User: I have two sequences and would like to understand what makes the binder better or worse against its target. The target is a TlpA family protein disulfide reductase from Crocinitomicaceae, possibly one domain of it.
Target sequence: MRAINFTLLNQEGEMVALSDYKGKVVLLDFWASWCGPCRKENPNLVEAYNKYHKSKFKNGKGFEVLSVSLDKNEKAWIKAIEKDQLEWDGHVWDKKGQIARKYGVRSIPHGFLIDGEGNIVAQGNDIRGIGLHIEIEKMLE
The starting binder is a nanobody of 113 residues, numbered sequentially along the chain.
Starting binder sequence: DVQLQASGGGSVQAGGSLRLSCVASQNNIEQYAVGWYRQVPGSQRERVALIRGERIKYAGSVEGRFTISRDNAKNSIYLQMNNLKPEDSAVYYCRAAYDKEYWGQGTQVTVSS

This is the structural model for those sequences.
Amino acid sequence: MRAINFTLLNQEGEMVALSDYKGKVVLLDFWASWCGPCRKENPNLVEAYNKYHKSKFKNGKGFEVLSVSLDKNEKAWIKAIEKDQLEWDGHVWDKKGQIARKYGVRSIPHGFLIDGEGNIVAQGNDIRGIGLHIEIEKMLE
Amino acid sequence: DVQLQASGGGSVQAGGSLRLSCVASQNNIEQYAVGWYRQVPGSQRERVALIRGERIKYAGSVEGRFTISRDNAKNSIYLQMNNLKPEDSAVYYCRAAYDKEYWGQGTQVTVSS
């Protein structure tokens, strides 16, 4: 199943598109600062990012996280990025919720693991906690 | 699509003031990141001021002298420019962005010594 391309603004007001990540394995993560379960999952995303960021994959080179926030308050969004130490570049704001709707995201946290060709290979409960690492490991060269 | 119409440019002596206005064709501009940019020929376009949600950012070179504001009821974005300097001379563009970016036509600001 092919990931739907989109463009949203990062915290600096710059445009970031999912297609900018072509050639990399991407965790597309829908979250919000007010979402307790999302906040509890964030350390796991940080661990995965640090472990796999420079890895080689069957269908891509490098692992990235693209975090899509459903926050309504920008300050809360930015503060949570800092507090949870989400130290990757890919932070965008889906203030209207329109990208979440296109992805059929009805509750958060919800993630999509996307290969370097843009195909969704795992999502949702399959990639929470240890499941995220298991699914990334399956994609390694 | 959002159409943006900028106005308010002109010539002024150093120390003077100008107010730029930018009117959006669609309602709901509060959902967008909105701002003012400027460009001198041969240079890259530079961000002057940005409103996003409740956050306002200014370029360091204009902080304390320029004030960006937004009137959602009038679908308008303003830049109040005080204590203008010759280095503020440029073509000024308004911008609105969410999943695409939209630019107004430029308005020339010229500040003479």
């Amino acid at each position: 199943m092919r990931a739907i391309n989109f463009t949203l603004l990062n915290q600096e007001g710059e445009m970031v598109a999912l297609s900018d990540y072509k050639g990399k394995v991407v965790l597309l993560d829908f979250w919000a600062s007010w979402c307790g379960p999302c906040r509890k999952e964030n350390p796991n995303l940080v661990e995965a990012y640090n472990k796999y960021h420079k890895s080689k994959f069957k269908n891509g080179k490098g692992f990235e996280v693209l975090s899509v926030s459903l926050d309504k308050n920008e300050k809360a969004w930015i503060k949570a990025i800092e507090k949870d130490q989400l130290e990757w570049d890919g932070h965008v704001w889906d203030k209207k919720g329109q990208i979440a709707r296109k992805y059929g995201v009805r509750s958060i946290p919800h993630g999509f693991l996307i290969d370097g060709e843009g195909n969704i290979v795992a999502q949702g409960n399959d990639i929470r906690g240890i499941g995220l690492h298991i699914e990334i490991e399956k994609m390694l060269e | 699509d959002v159409q943006l119409q900028a106005s308010g440019g002109g010539s002024v002596q150093a120390g003077g003031s100008l107010r730029l206005s930018c009117v959006a064709s669609q309602n709901n501009i509060e959902q967008y990141a909105v701002g003012w940019y400027r460009q001198v020929p041969g240079s890259q376009r530079e961000r002057v001021a940005l409103i996003r949600g409740e956050r306002i950012k200014y370029a360091g070179s204009v902080e304390g002298r320029f004030t960006i504001s937004r009137d959602n009821a009038k679908n308008s974005i303003y830049l109040q420019m005080n204590n203008l300097k010759p280095e503020d001379s440029a073509v000024y563009y308004c911008r609105a962005a969410y999943d695409k970016e939209y630019w107004g036509q430029g308005t020339q600001v010229t500040v003479s010594s």
Where on the target does it sit?

Expert: It sits on a patch made from three kinds of structure. Strands supply target Thr7, Leu8, Leu9, Asn10, Gly13, Met15 and Trp93. Loops add Gln11, Glu12 and the stretch Asp94 to Gly97, while helices add Glu74, Lys75, Trp77, Gln98 and Ile99. The patch is therefore part greasy and part charged. Structures and binding outcomes alike are computed here, not measured, and whether any of these designs really binds is unknown.

User: What does the starting binder do there?

Expert: In the model, CDR2 and CDR3 do most of the work. In CDR2, the binder's Arg52 and Arg55 form salt bridges with target Glu74, and Lys57 forms one with target Glu12. In CDR3, Ala97 rests on target Leu9, Glu101 lies against target Met15, and Tyr98 contacts target Leu8, Asp94, Lys95 and Lys96. This is the first working design.

User: Trial 1 puts R52K in CDR2 together with A97F and Y98W in CDR3. How does it fare?

Expert: The triple mutant is a poorer predicted binder, so the working design stays as it was. Arg52 had bonded to the backbone of target Leu9 and Asn10 as well as pairing with Glu74, and Tyr98 had hydrogen-bonded to Asp94 and to the backbone of Lys95 and Lys96. The model gives no trustworthy placement for the variant, so its new contacts are unknown. Trp98 lacks tyrosine's hydroxyl, which may be part of the cost, but three mutations moved at once.

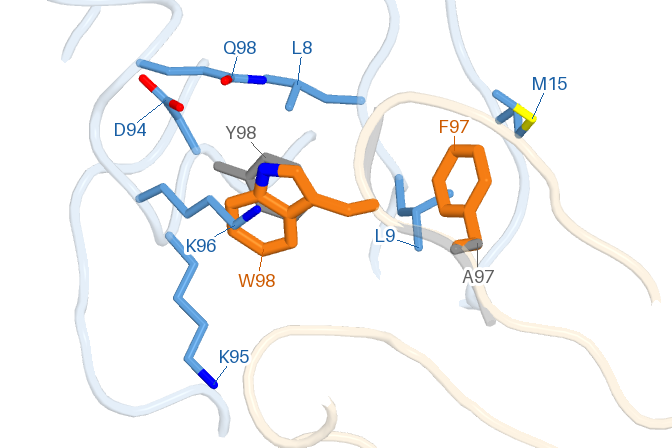
A97F and Y98W laid onto the earlier design's pose, with old side chains gray, new ones orange, and target residues including Leu8, Leu9, Asp94 and Lys96 blue. Throughout, dashed lines are the polar contacts of just the one model drawn; only those that persist from model to model count as bonds in the text.

User: Trial 2 goes back to the working design and makes Y98W with D99S, both in CDR3. What happens?

Expert: This pair is predicted to diminish binding by a large margin, and it is not kept. Tyr98 loses the same hydroxyl as before. Its neighbour Asp99 had hydrogen-bonded to target Gln98, and serine is shorter and uncharged. Either change could contribute; with no reliable pose, the trial cannot divide the blame.

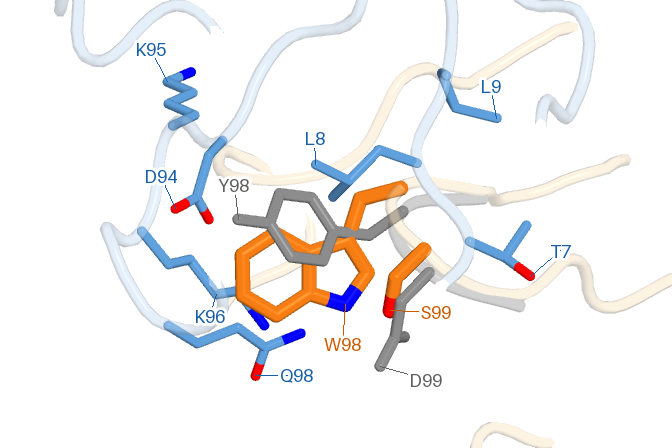
Y98W and D99S laid onto the earlier design's pose, near target Thr7, Leu8, Asp94, Lys96 and Gln98.

User: Trial 3 changes position 99 alone, with D99V. Is that any different?

Expert: D99V is expected to hurt, and the working design is unchanged. Here the mutation stands alone, so the drop belongs to it, at least in this sequence. Valine's side chain cannot replace the hydrogen bond from Asp99 to target Gln98, which is a plausible reason. The variant's own pose is too uncertain to check.

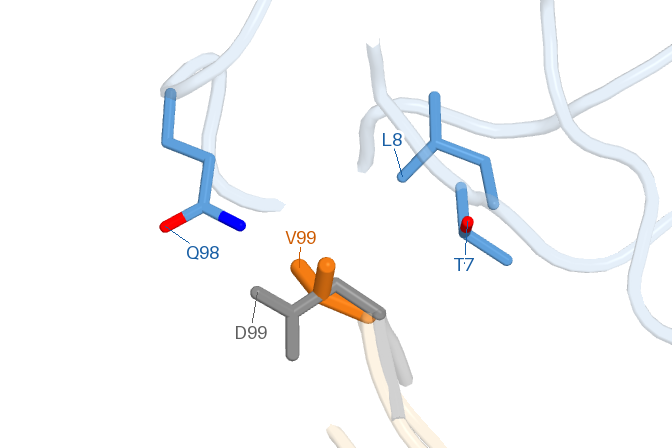
D99V laid onto the earlier design's pose, beside target Thr7, Leu8 and Gln98.

User: Trial 4 combines Y32Q in CDR1, R52F in CDR2 and R95L in CDR3. What is the prediction?

Expert: The combination is predicted to be deleterious, and none of it is carried forward. Tyr32 had made only a marginal contact with target Lys96. Arg52 had its salt bridge and backbone bonds, and Arg95 reached the backbone of target Gly13. Leucine's side chain cannot hydrogen-bond, so losing that last link may matter, though no single mutation is isolated and the new pose is not dependable.

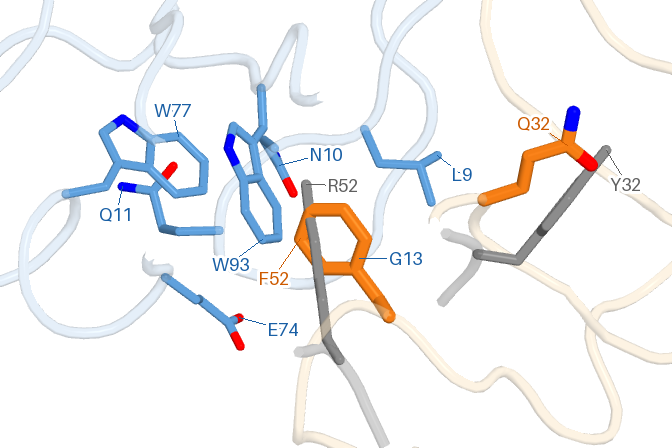
Y32Q and R52F, with target Leu9, Asn10, Gln11, Glu74 and Trp93 among the residues drawn.

User: Trial 5 pairs E30S in CDR1 with Y98L in CDR3. And this one?

Expert: It is a poorer predicted binder than the working design, which stays in place. Glu30 had only grazed target Lys95, whereas Tyr98 was a hub of packing and hydrogen bonds. Leucine is greasy but neither aromatic nor able to hydrogen-bond through its side chain, so Y98L may well be the costlier half. That remains an inference, as the model settles on no clear pose.

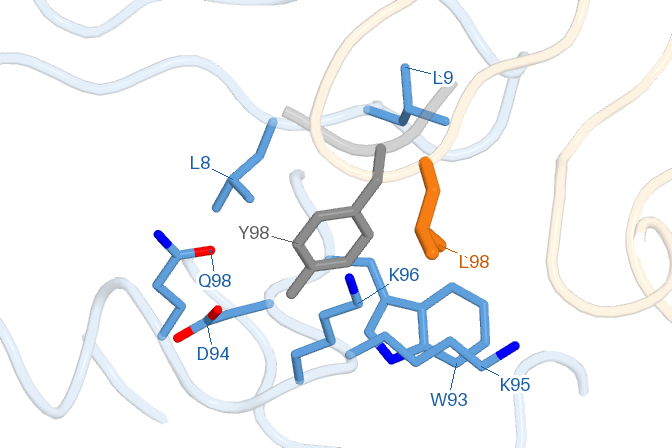
Y98L beside target Leu8, Trp93, Asp94, Lys95, Lys96 and Gln98.

User: In trial 6, CDR3 takes A97K and E101F. What do the predictions say?

Expert: They say the pair is expected to hurt, so the working design keeps Ala97 and Glu101. Ala97 had rested on target Leu9, and Glu101 on target Met15. A lysine charge is a doubtful partner for Leu9, which may explain some of the loss. E101F also removes a negative charge, and the two effects cannot be separated without a usable pose.

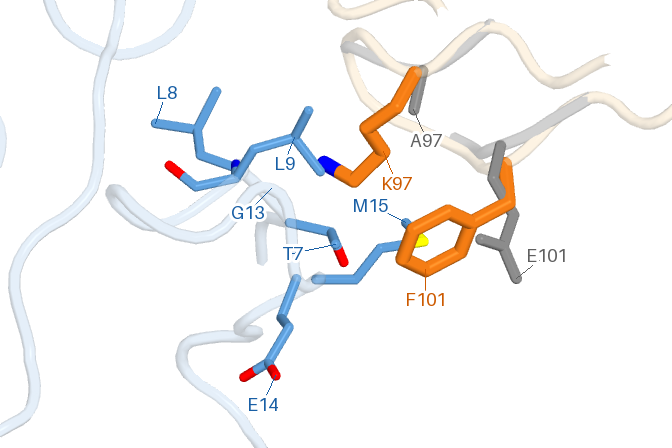
A97K and E101F laid onto the earlier design's pose, near target Leu8, Leu9, Gly13 and Met15.

User: Trial 7 makes Q31N in CDR1, R52M in CDR2 and D99V in CDR3, still on the starting sequence. How does that come out?

Expert: This trio is predicted to boost binding, and all three mutations enter the working design. Gln31 had packed on target Lys96; Asn31 instead hydrogen-bonds to Lys95. Met52 gives up the arginine's salt bridge but lies against target Leu9, Gln11 and Trp93, and Val99 packs on Gln98. Tyr98 meanwhile loses its contacts with Leu8 and Asp94. Methionine's greasy side chain suits Leu9 and Trp93, a likely help, but the gain belongs to the trio. D99V alone was predicted to be harmful, so its value seems to depend on its surroundings.

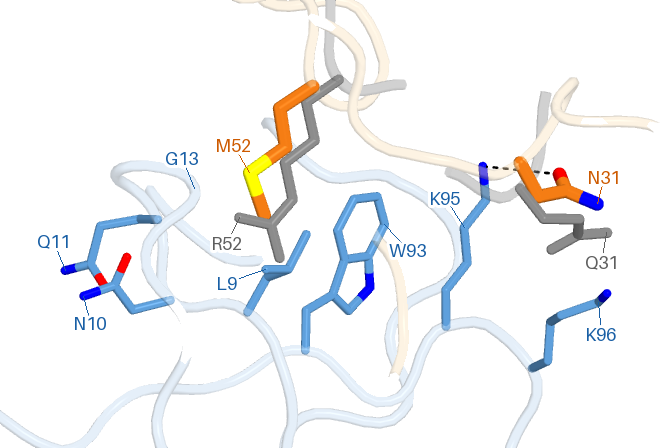
Q31N and R52M, with target Leu9, Gln11, Trp93, Lys95 and Lys96 among the residues drawn.

User: From that new working design, trial 8 makes M52T in CDR2 and Y98G in CDR3. What follows?

Expert: Binding is predicted to diminish greatly, and the working design holds. Met52 had covered target Leu9, Gln11 and Trp93, while Tyr98 still packed on Lys96 and bonded to its backbone. Threonine is smaller than methionine, and glycine has no side chain at all, so lost contact surface is a reasonable explanation for the pair. No confident structure shows what replaces it.

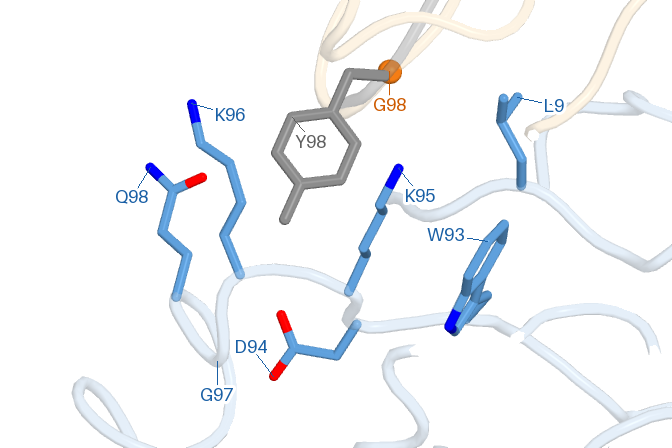
Y98G laid onto the earlier design's pose, near target Trp93, Asp94, Lys95, Lys96 and Gln98.

User: Trial 9 stays in CDR2, with G53Y and K57W. What is the effect?

Expert: The double mutant is a far poorer predicted binder and is set aside. Gly53 had made only slight contact with target Glu74 and Trp93, but Lys57 held a salt bridge with target Glu12. Tryptophan carries no charge to keep that pairing, a probable cost. The bulk added at position 53 could also contribute, and the pose is too unsure to tell.

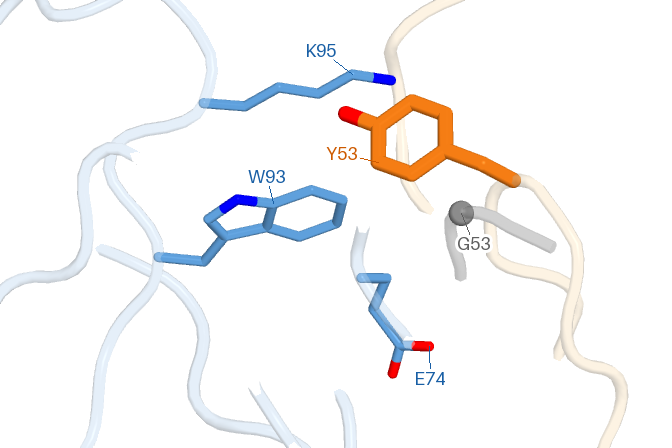
G53Y laid onto the earlier design's pose, beside target Glu74, Trp93 and Lys95.

User: Trial 10 is A97Y alone, in CDR3. Does it change the picture?

Expert: A97Y is predicted to be deleterious, so Ala97 remains. This time the pose is readable. Tyr97 packs on target Leu8, Leu9 and Met15 and bonds to the backbone of Thr7, more than alanine managed. Yet Arg47 loses its salt bridge with target Glu12, Arg95 its bond to the backbone of Gly13, and Glu101 its packing on Met15. The larger side chain may gain its own contacts at its neighbours' expense.

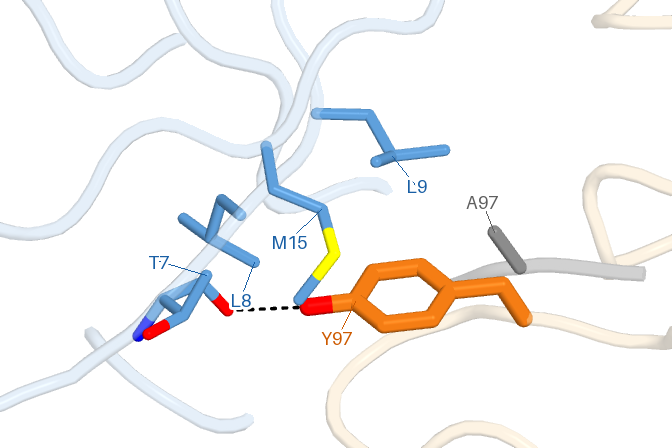
A97Y with target Thr7, Leu8, Leu9 and Met15.

User: Trial 11 is another single mutation, A33V in CDR1. Where does it land?

Expert: A33V is a better predicted binder, and it joins the working design. Ala33 had scarcely met target Leu9; Val33 packs against it properly. Tyr98 also regains its packing on Leu8 and its hydrogen bond to Asp94, although Met52 no longer touches Leu9. A slightly larger greasy side chain facing a leucine is a sensible reason for the gain, and here the mutation is isolated.

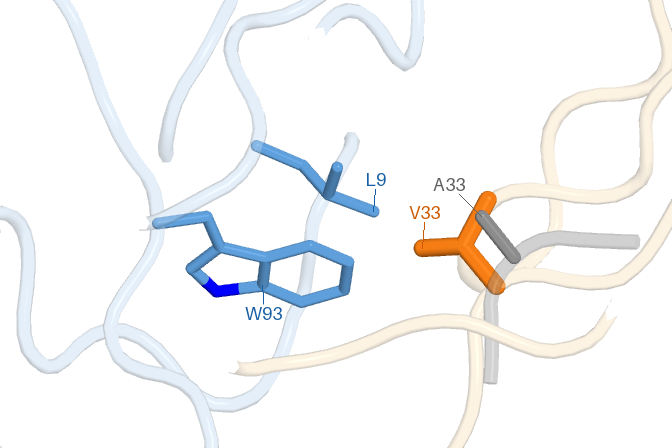
A33V beside target Leu9 and Trp93.

User: Trial 12 makes K57N on its own, in CDR2. What does that do?

Expert: K57N is expected to hurt badly, and Lys57 is retained. Lysine had formed a salt bridge with target Glu12, and asparagine, being neutral, cannot. Losing that charge pair is the likeliest reason, and it also fits the poor result when tryptophan stood here. The variant's actual pose is not resolved with confidence.

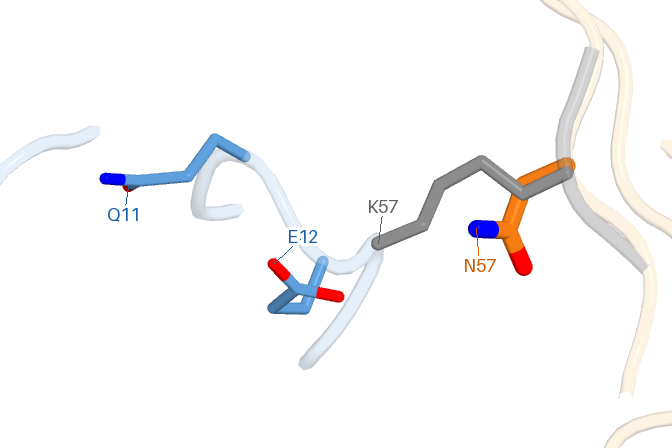
K57N laid onto the earlier design's pose, beside target Gln11 and Glu12.

User: Trial 13 tries M52W in CDR2 with Y98G in CDR3. How is it predicted to bind?

Expert: Much more weakly than the working design, which is therefore unchanged: the pair is predicted to be strongly deleterious. Tyr98 had by now packed on target Leu8, Asp94, Lys96 and Gln98, with hydrogen bonds to Asp94 and several backbone positions. Glycine removes that entire side chain, a likely major cost. What Trp52 does in place of Met52 cannot be judged, since the model offers no firm pose.

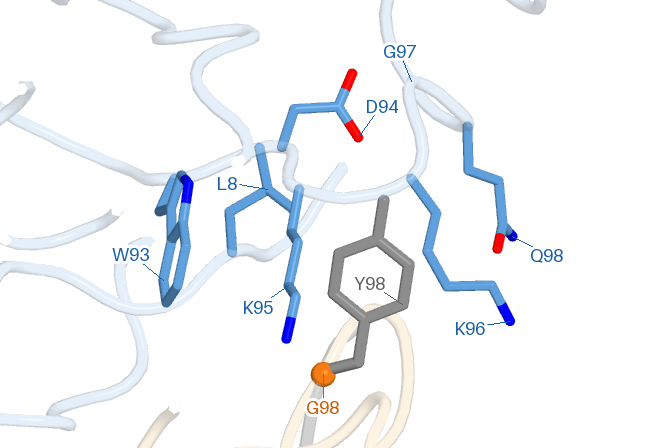
Y98G laid onto the earlier design's pose, near target Leu8, Asp94, Lys96, Gly97 and Gln98.

User: Trial 14 makes R55S in CDR2 and K100S in CDR3. What comes of it?

Expert: The pair is predicted to boost binding by a large margin, and both serines are carried forward. Arg55 had a salt bridge with target Glu74 and a bond to the backbone of Gln11; Ser55 keeps just a hydrogen bond to Glu74. At position 100, lysine had skimmed target Met15, and serine does little more there and at Thr7. The listed contacts do not explain so large a gain, nor do they show which serine matters more.

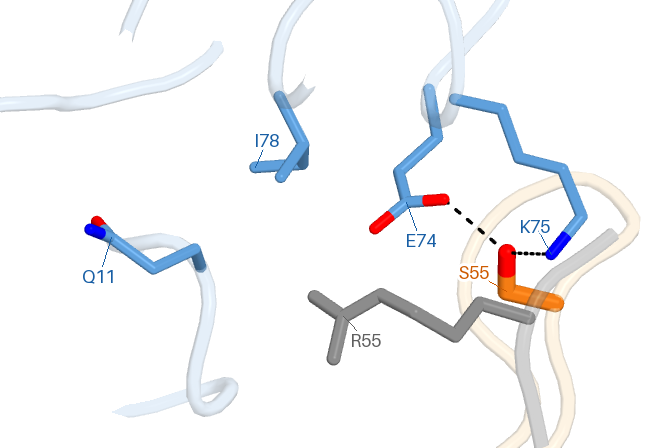
R55S with target Gln11, Glu74, Lys75 and Ile78.

User: Trial 15 is E101S, a single mutation in CDR3. What is the outcome?

Expert: E101S is a far poorer predicted binder, so Glu101 stays. Strikingly, Ser101 still packs on target Met15, and the only listed loss is Tyr98's packing on Lys95. Serine is shorter and lacks glutamate's negative charge, but no contact shows that charge at work, so the size of the drop is largely unexplained.

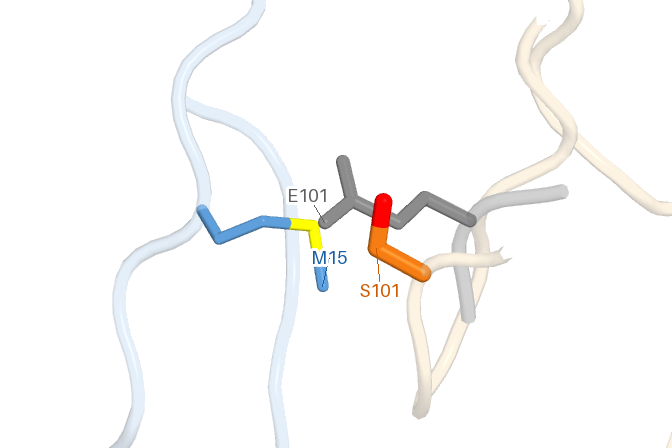
E101S beside target Met15.

User: Trial 16 combines M52W and G53S in CDR2 with V99D in CDR3. What do the predictions give?

Expert: The trio is predicted to diminish binding severely, and the working design keeps Met52, Gly53 and Val99. Trp52 actually touches more of the target than methionine did, including Leu9, Trp77 and Trp93, and Ser53 packs on Trp93. However, Asp99 exchanges a backbone bond to Thr7 and packing on Gln98 and Ile99 for one hydrogen bond to Gln98. Tyr98 also loses Leu8 and Asp94. Those CDR3 losses may outweigh the CDR2 gains, though the mutations were never separated.

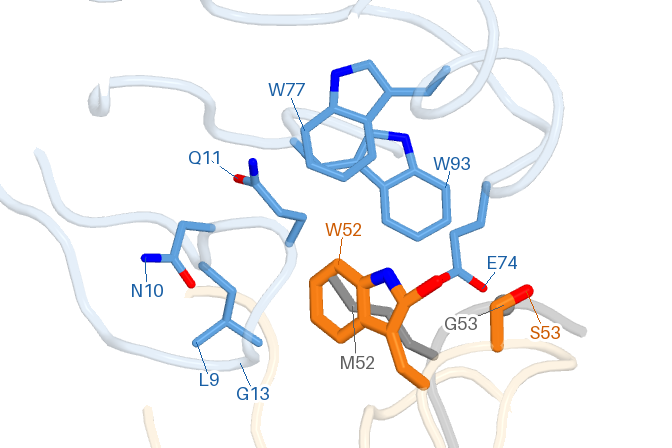
M52W and G53S, with target Leu9, Gln11, Glu74, Trp77 and Trp93 among the residues drawn.

User: So which design comes out on top?

Expert: The working design from trial 14 is the overall best, and it is a far better predicted binder than the starting one. It carries Q31N, A33V, R52M, R55S, D99V and K100S.
Final binder sequence: DVQLQASGGGSVQAGGSLRLSCVASQNNIENYVVGWYRQVPGSQRERVALIMGESIKYAGSVEGRFTISRDNAKNSIYLQMNNLKPEDSAVYYCRAAYVSEYWGQGTQVTVSS

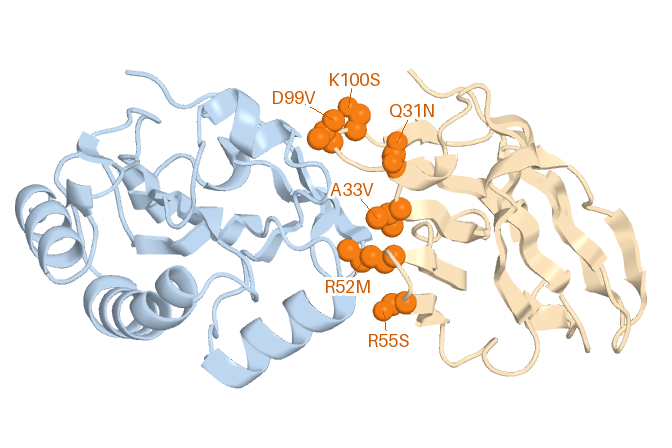
The whole final complex, target pale blue and binder pale orange, with side chains that differ from the start shown as orange spheres.

User: What does this target want from a binder?

Expert: The predictions favor a tyrosine at 98, whose aromatic ring and hydroxyl serve target Leu8, Asp94 and the Lys96 region. Tryptophan, leucine and glycine all came out poorer there, though always alongside other mutations. They favor a positive charge at 57 to pair with target Glu12; the loss with asparagine is the clearest evidence. Near target Leu9, they favor a modest greasy side chain at 33, where valine helped by itself, and a small one at 97, where tyrosine alone hurt.

Position 52 seems to suit methionine, against target Gln11, Trp77 and Trp93, but it was only tested in combinations. Valine at 99 depends on context: it hurt alone in the starting design, yet belongs to the best one. Glu101 is worth keeping even though its contacts don't say why, and Arg95's bond to the backbone of Gly13 is probably worth protecting. Serines at 55 and 100 are favored as a pair.

What to avoid is removing the charge at 57, trimming Tyr98, or crowding position 97. Nor should contacts simply be counted: both Tyr97 and Trp52 gained some in variants predicted to be worse.